The target is the response regulator receiver protein from Methanoregula: MIPILYVDDDPGLLEICTLFFERTGEIEIDTASSVYEANKKMSSHSYECIIADYQMPGMNGIQFLQELRSRGNMTPFILFTSYNDDDSIKEAAYRRGAFSVVGKNSAEKNTIRTLIRTVYWAVLYDKDSKRSECLDPDTHQVRQEDNYERNRKDIDREPVRSEI

Our starting minibinder is: SERAVEGQLALLRRLTGGARAPKAERVFRVVLALMQKRQRGTITPEEQGYLELLREYFPMEYRFARIAANN

Here is the predicted structure of the unmutated complex.
Amino acid sequence: MIPILYVDDDPGLLEICTLFFERTGEIEIDTASSVYEANKKMSSHSYECIIADYQMPGMNGIQFLQELRSRGNMTPFILFTSYNDDDSIKEAAYRRGAFSVVGKNSAEKNTIRTLIRTVYWAVLYDKDSKRSECLDPDTHQVRQEDNYERNRKDIDREPVRSEI
Amino acid sequence: SERAVEGQLALLRRLTGGARAPKAERVFRVVLALMQKRQRGTITPEEQGYLELLREYFPMEYRFARIAANN
């Protein structure tokens, strides 16, 4: 089971995403309605991926990301936002270490499927990086910059439809 | 109507039975809420997309909610 945290102040969307993530049978999703709740949950639970909305009261999703990174928390982070057409928001998210920015735009009718696929890639990428770093410093293998190419966000994940 | 909702939910619970009934009820309620937003004209394009996805992946619960929403 892959433990993830999804932070969004829209309770309807929290529930919808929970239903689809749970349907995979592989992802254990916790939700939080604010950064405050998210921080409380992270103090007592470990997550392999964090998803956050951009527009939230108090602290927005990019400020949340910046706070996490300033504490040394390198958990893969996905910004899930209606502002995915705003290049400055995307640039700010990536600059602060976001794994991906995924749009909530319904024109892509598969936004939740894309979100789930992106979680799998983020977790896989993170595990490959950590495993390579921990395997053997004396193996003389090139550290896993080449694995980044295999984890590109555009690569189609195995049967996402069957996992929803 | 509340009566239609309760009737459809009771039928859904019997059909799914056991451990699956609580999840089926959650799906039913989510779909119903989105359909009611559509009836009121407050559904967003994003929510309409979610409703279409729910129809594809939870077709039984979707059908029960549609009947409840239309009655």
């Amino acid at each position: 089971m892959i433990p993830i945290l999804y932070v969004d102040d829209d309770p309807g969307l929290l529930e919808i995403c929970t239903l689809f993530f749970e349907r995979t049978g592989e992802i254990e999703i916790d939700t939080a309605s604010s950064v405050y709740e998210a921080n409380k949950k992270m103090s007592s639970h470990s997550y392999e991926c964090i998803i956050a909305d951009y527009q939230m009261p108090g602290m927005n999703g990019i400020q949340f990301l910046q706070e996490l990174r300033s504490r040394g928390n390198m958990t893969p982070f996905i910004l899930f936002t209606s502002y995915n057409d705003d290049d400055s928001i995307k640039e700010a998210a990536y600059r602060r270490g976001a794994f991906s920015v995924v749009g909530k735009n319904s024109a892509e009718k598969n936004t939740i499927r894309t979100l789930i696929r992106t979680v799998y890639w983020a977790v896989l990428y993170d595990k490959d990086s950590k495993r390579s770093e921990c395997l053997d410093p004396d193996t003389h293998q090139v550290r896993q910059e080449d694995n980044y190419e295999r984890n590109r966000k555009d690569i189609d994940r195995e049967p996402v439809r069957s996992e929803i | 109507s509340e009566r239609a909702v309760e009737g459809q939910l009771a039928l859904l619970r019997r059909l799914t039975g056991g451990a699956r009934a609580p999840k089926a009820e959650r799906v039913f309620r989510v779909v119903l809420a989105l359909m009611q937003k559509r009836q009121r004209g407050t559904i967003t394009p994003e929510e309409q997309g979610y409703l279409e996805l729910l129809r594809e992946y939870f077709p039984m619960e979707y059908r029960f909610a549609r009947i409840a929403a239309n009655n």

Every structure and outcome here is computed, not measured.

We begin with L53Y. The binder's Leu53, on helix 3, rests against the target's Phe20 and Ile112. In silico, L53Y should sharply lower affinity. No reliable bound structure emerges, perhaps because an aromatic ring is too bulky here, and the starting design remains the incumbent.

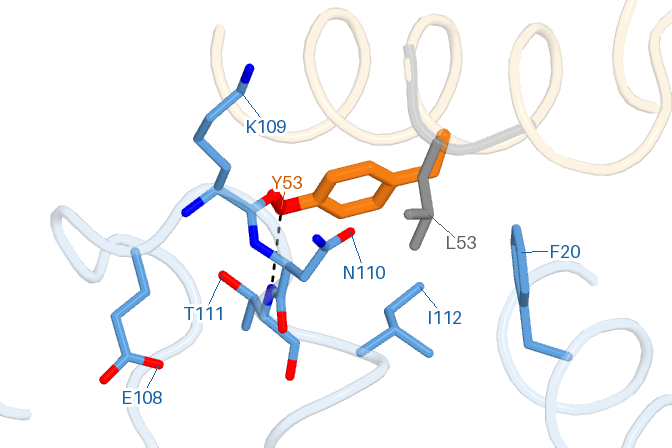
L53Y, with the old side chain in gray, the new one in orange and target residues, including Phe20 and Ile112, in blue. These views use one predicted model apiece and draw its polar contacts as dashes; the description keeps to bonds found in a majority of the models.

Next is E46Y, replacing a helix 3 glutamate that leans on the target's Asn105. E46Y renders the binder less potent in the prediction. The tyrosine only grazes target Lys104, so this polar loop seems to offer the ring little to lie against.

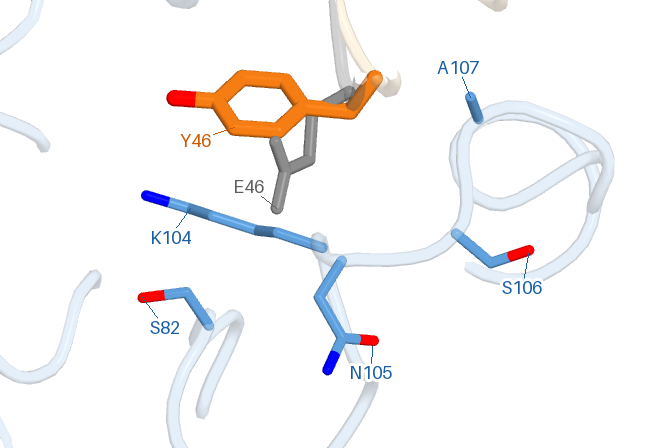
E46Y beside target Lys104 and Asn105.

Over on helix 2, we try L34Y, where the leucine just reaches the target's Ile16. Introducing L34Y is expected to lower binding. The ring brushes target Gly12, Leu13 and Ile16, while Ile16 trades its contact with binder Val30 for one with Leu54. The extra bulk apparently shifts the fit without settling in.

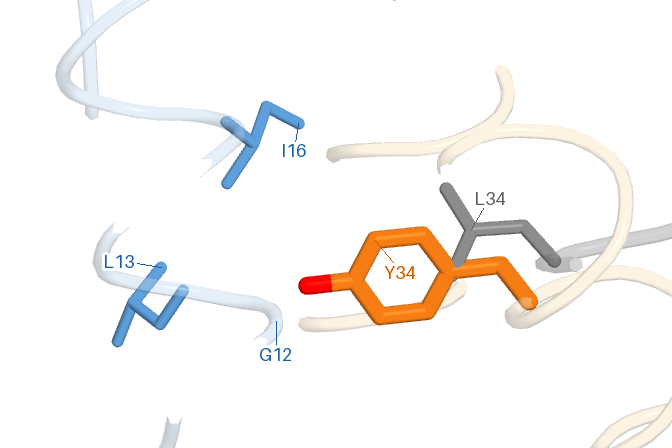
L34Y with target Gly12, Leu13 and Ile16.

Now take R26G+Y50L. The binder's Arg26 forms salt bridges with target Glu15 and Glu22 and lies against Leu19, while its Tyr50 covers target Leu13, Ile16 and Ile112. With both mutations installed, we should have a far inferior binder. The model cannot place it with confidence. Losing either the charge pairing or the broad aromatic surface could be responsible.

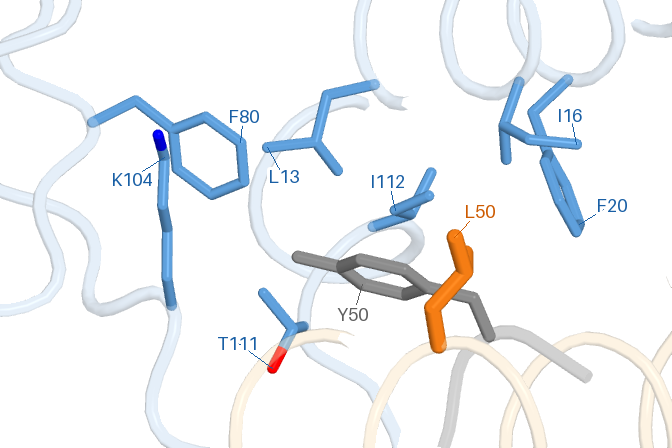
Y50L among target Leu13, Ile16 and Ile112.

Then comes L53T+F58I. Binder Leu53 touches target Phe20 and Ile112, and Phe58, in the loop after helix 3, touches target Phe20 and Arg23. Note that this pair greatly weakens predicted affinity. No dependable pose results. Both replacements branch close to the backbone and may fit poorly around Phe20, but we cannot separate their effects.

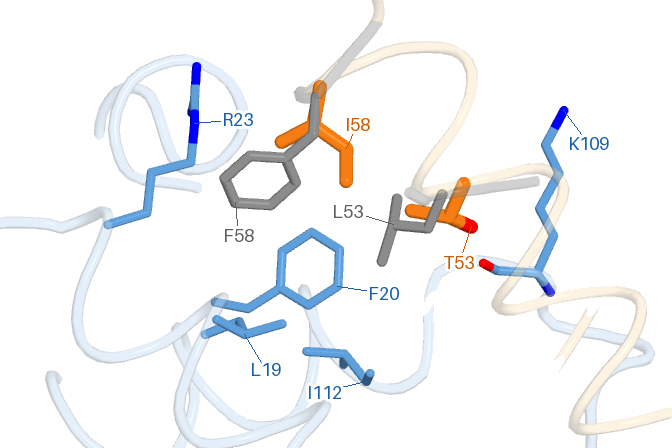
L53T+F58I laid onto the incumbent's pose, near target Phe20, Arg23 and Ile112.

V30I adds a methyl group to a helix 2 valine seated on the target's Ile16 and Leu19. For V30I, the model expects binding to fall. Isoleucine keeps those contacts and reaches target Glu15, but binder Arg26 loses its hold on Glu15 and Leu19. Even a little more volume seems to displace a useful neighbor.

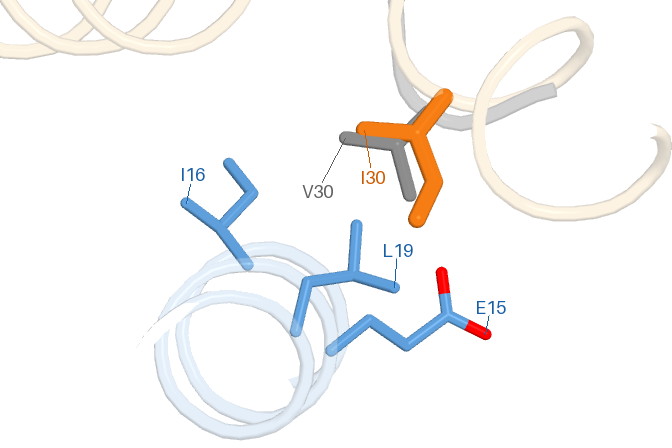
V30I against target Glu15, Ile16 and Leu19.

With L53F+F58Y, we enlarge two binder residues that share the target's Phe20, the leucine also meeting Ile112 and the phenylalanine Arg23. In silico, the pair should lower affinity substantially. There is no trustworthy complex to inspect. Crowding at position 53 would echo L53Y, though the added hydroxyl at 58 may also matter.

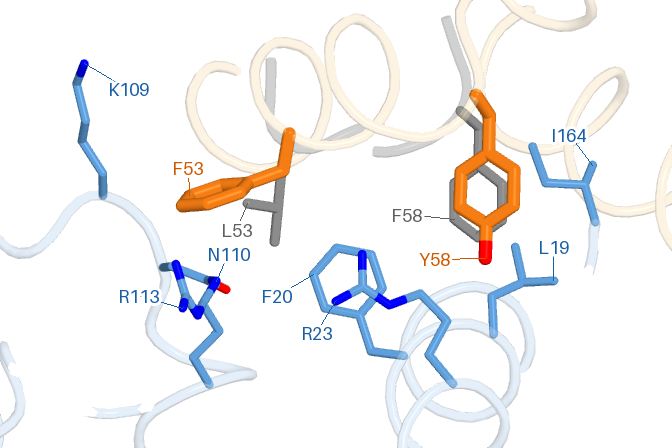
L53F+F58Y around target Leu19, Phe20 and Arg23.

Back on helix 2, consider K23M+V30L. Binder Lys23 skims target Leu19, Glu22 and Arg23, and Val30 sits on target Ile16 and Leu19. The combination renders the binder much less potent, by prediction. Its placement becomes uncertain. Leucine may overfill position 30, as isoleucine seems to, but the methionine could share the blame.

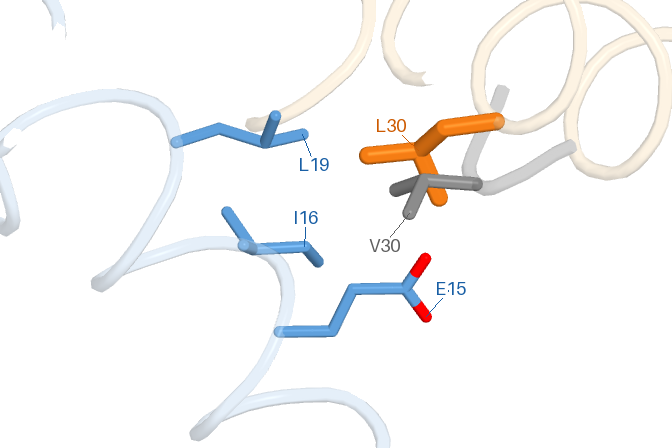
V30L near target Glu15, Ile16 and Leu19.

The next step is L53A+Y57D, both on helix 3. The leucine contacts target Phe20 and Ile112, and the tyrosine lies against target Phe20 and Arg23. Introducing the pair is predicted to raise binding, so this becomes the incumbent. Ala53 keeps only the Phe20 contact. Asp57 retains the tyrosine's partners, makes a backbone hydrogen bond to target Arg23 and forms a salt bridge with target Arg113. Binder Glu56 now pairs with target Lys109. Plausibly, smaller side chains let the helix bring its acids up to a basic patch, although neither mutation is tested alone.

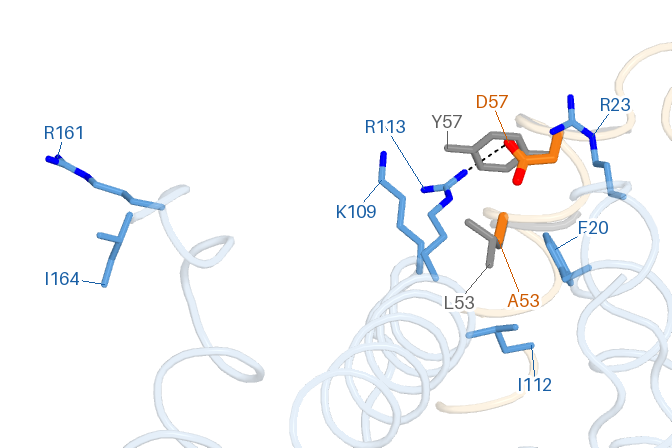
L53A+Y57D with target Phe20, Arg23, Lys109 and Arg113.

From this incumbent we try K23Y, where the binder's lysine makes only glancing contact with target Glu22. With K23Y installed, the model expects a superior binder, and we carry it forward. The tyrosine lies on target Leu19 and hydrogen bonds to its backbone. A ring with a polar tip probably suits this spot because it can do both jobs.

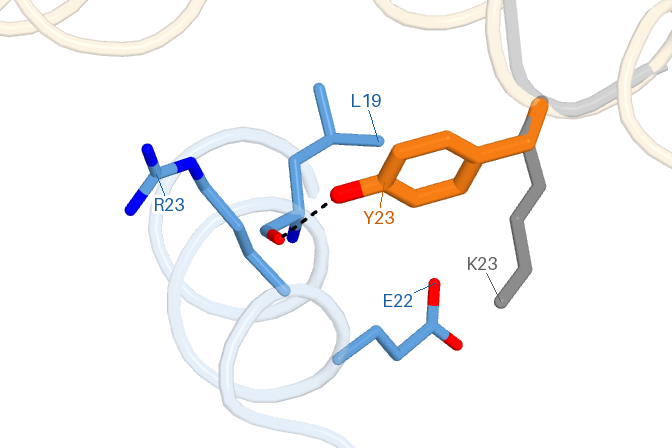
K23Y beside target Leu19, Glu22 and Arg23.

Now V30W+P45M. Binder Val30 contacts target Ile16 and Leu19, while Pro45, on helix 3, touches target Ser106 and shares a backbone hydrogen bond with Ala107. Together, these mutations severely weaken predicted affinity. No convincing bound arrangement is found. Tryptophan is probably too large for position 30, though removing the rigid proline may also hurt.

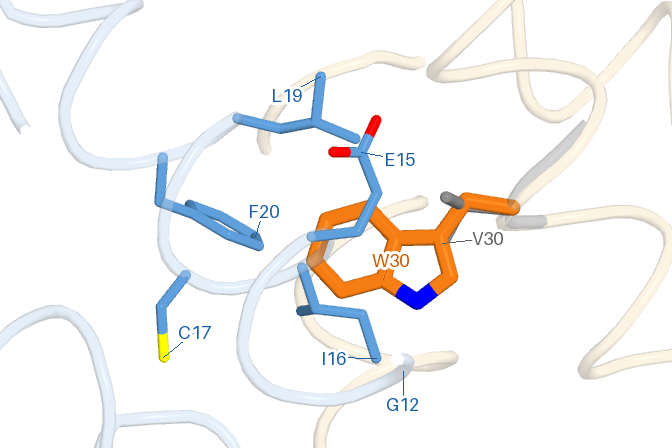
V30W laid onto the incumbent's pose, near target Glu15, Ile16 and Leu19.

F58W enlarges the binder's loop ring that rests on target Phe20 and Arg23. Here the model expects binding to fall steeply. Tryptophan keeps both partners and adds Leu19, and binder Glu46 gains target Ser82 and Lys104. But binder Pro45, Tyr50 and Glu52 lose target Ser106, Thr111 and Lys109, respectively. The larger ring may lever helix 3 out of position.

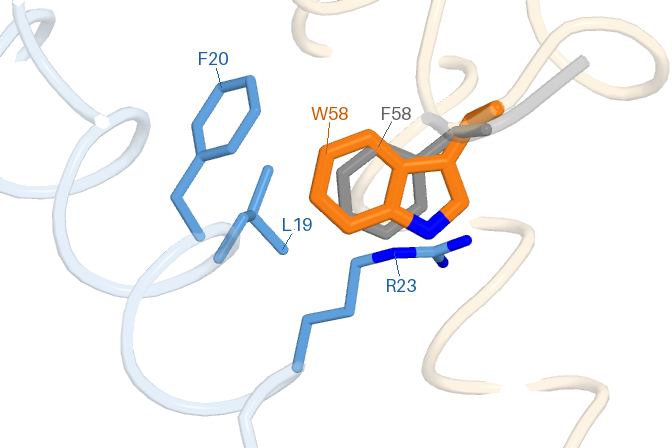
F58W against target Leu19, Phe20 and Arg23.

E56Q removes the charge from a helix 3 glutamate that bridges to the target's Lys109 and Arg113. In silico, E56Q should lower affinity. Glutamine finds no lasting partner, and although binder Glu46 gains a hydrogen bond to target Ser82, the same Pro45, Tyr50 and Glu52 contacts disappear. Since the shape hardly changes, the charge is likely what holds this side chain to the target.

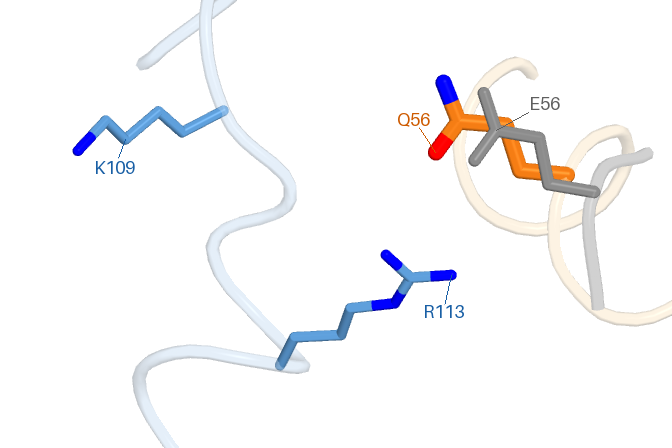
E56Q with target Lys109 and Arg113.

Staying on helix 3, we make E52D+L54K. The glutamate lies against target Lys109 and the leucine against target Phe20. The pair renders the binder far less potent in the model. It has no well-defined pose. Putting a charge against Phe20 is a plausible cause, but the shorter acid at 52 may contribute.

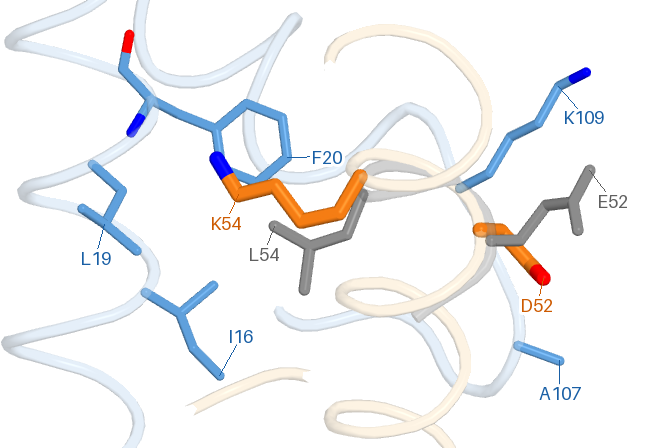
E52D+L54K laid onto the incumbent's pose, near target Phe20 and Lys109.

E56S returns us to the glutamate paired with target Lys109 and Arg113. Introducing E56S is expected to lower binding drastically. Serine scarcely reaches Arg113, and the Pro45, Tyr50 and Glu52 contacts go again. Binder Glu46 picks up target Ser82 and Lys104, while binder Glu47 comes close to the like-charged target Asp10. Position 56 seems to need reach as well as charge.

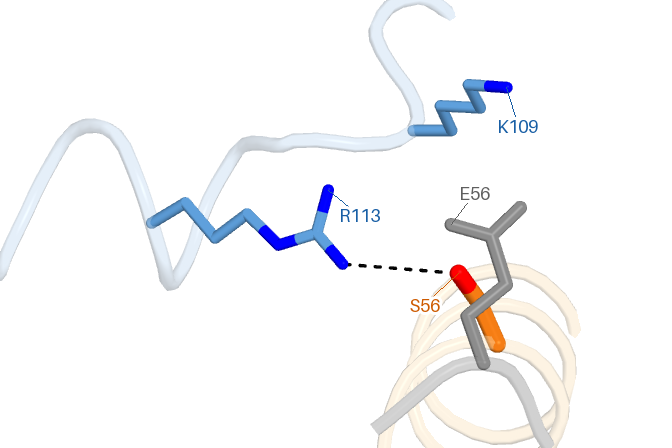
E56S with target Lys109 and Arg113.

L34I changes the branching of the helix 2 leucine that lightly touches target Ile16. With L34I installed, the prediction is a much inferior binder. Isoleucine touches Ile16 just as lightly, and binder Pro45 loses target Ser106. These small changes do not explain so large a drop.

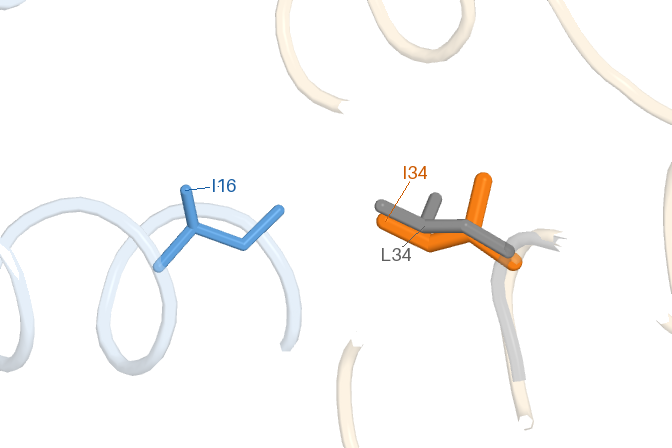
L34I beside target Ile16.

On helix 4, M60R replaces a methionine with no persistent target contact. This mutation improves predicted affinity and gives us a new incumbent. The arginine has no steady partner on the target either, though binder Glu46 now rests against target Lys104. Any benefit is presumably indirect, and the contacts leave its cause open.

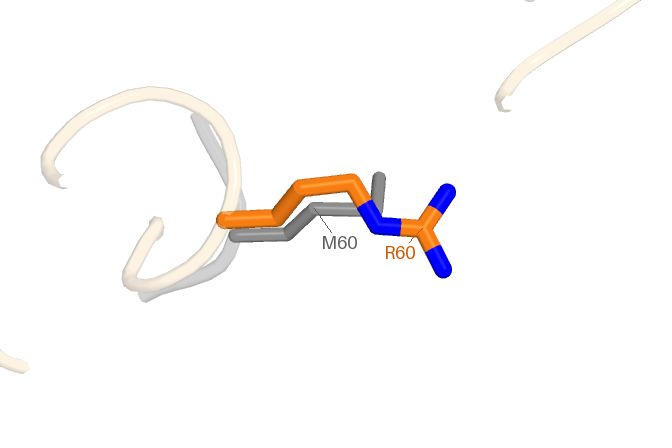
M60R, with no target residue near enough to draw.

L34A trims the binder's Leu34, which in this incumbent sits against target Ile16. For L34A, the model expects binding to fall sharply. It cannot settle on a complex. Since tyrosine and isoleucine also fare poorly here, leucine's particular shape seems to matter, perhaps for the binder's own fold as well.

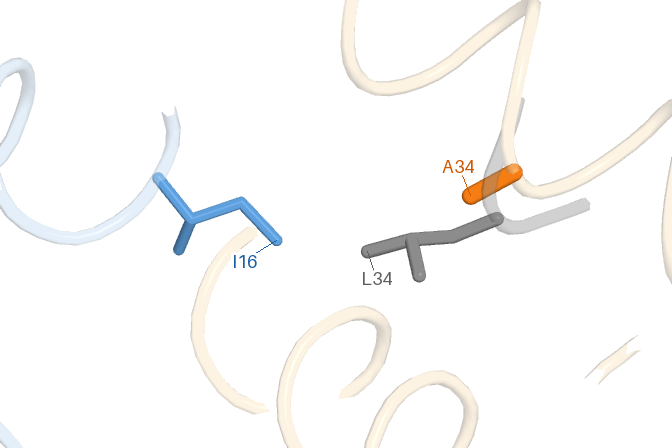
L34A beside target Ile16.

L54D puts an acid in place of the helix 3 leucine that contacts target Phe20. In silico, L54D should lower affinity greatly. Again we get no credible pose. Burying a carboxylate against an aromatic ring is probably costly, which fits the result for the pair containing L54K.

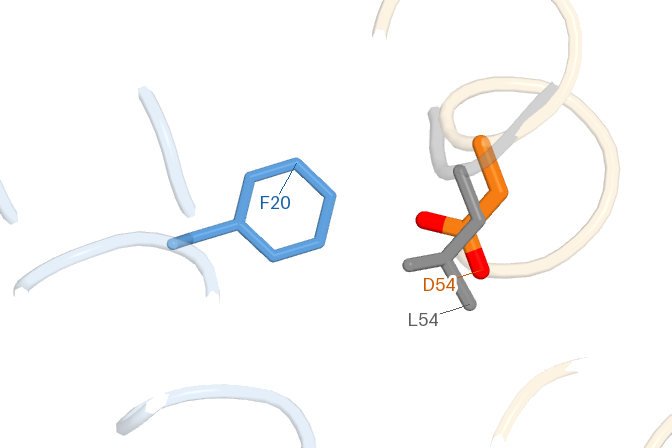
L54D laid onto the incumbent's pose, beside target Phe20.

The best design overall carries K23Y+L53A+Y57D+M60R, has a confidently modelled interface and is predicted to bind far better than the start: SERAVEGQLALLRRLTGGARAPYAERVFRVVLALMQKRQRGTITPEEQGYLEALREDFPREYRFARIAANN

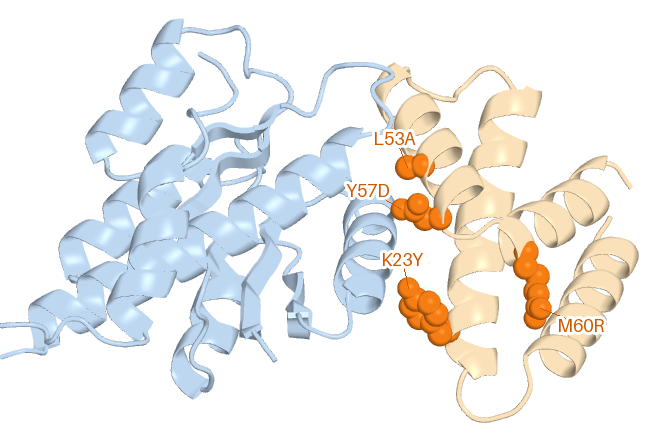
The final complex, with the target in pale blue, the binder in pale orange and the mutated side chains as orange spheres.

So what does this target want? The predictions favor a closely fitted hydrophobic center over its Leu13, Ile16, Leu19, Phe20 and Ile112. The binder supplies that with valines at 27 and 30, leucines at 34 and 54, and aromatic rings at Tyr50 and Phe58. At the edge, Tyr23 adds packing and a hydrogen bond to target Leu19.

Around that center, they favor complementary charges. Binder Arg26 meets target Glu15 and Glu22, Glu56 meets target Lys109 and Arg113, and Asp57, introduced together with the small Ala53, meets target Arg23 and Arg113. Arginine is also preferred to methionine at binder position 60, away from the interface.

What the predictions discourage is extra bulk at binder positions 30, 53 and 58, tyrosine at 46, swapping out Leu34, a charge at 54, and neutralizing Glu56.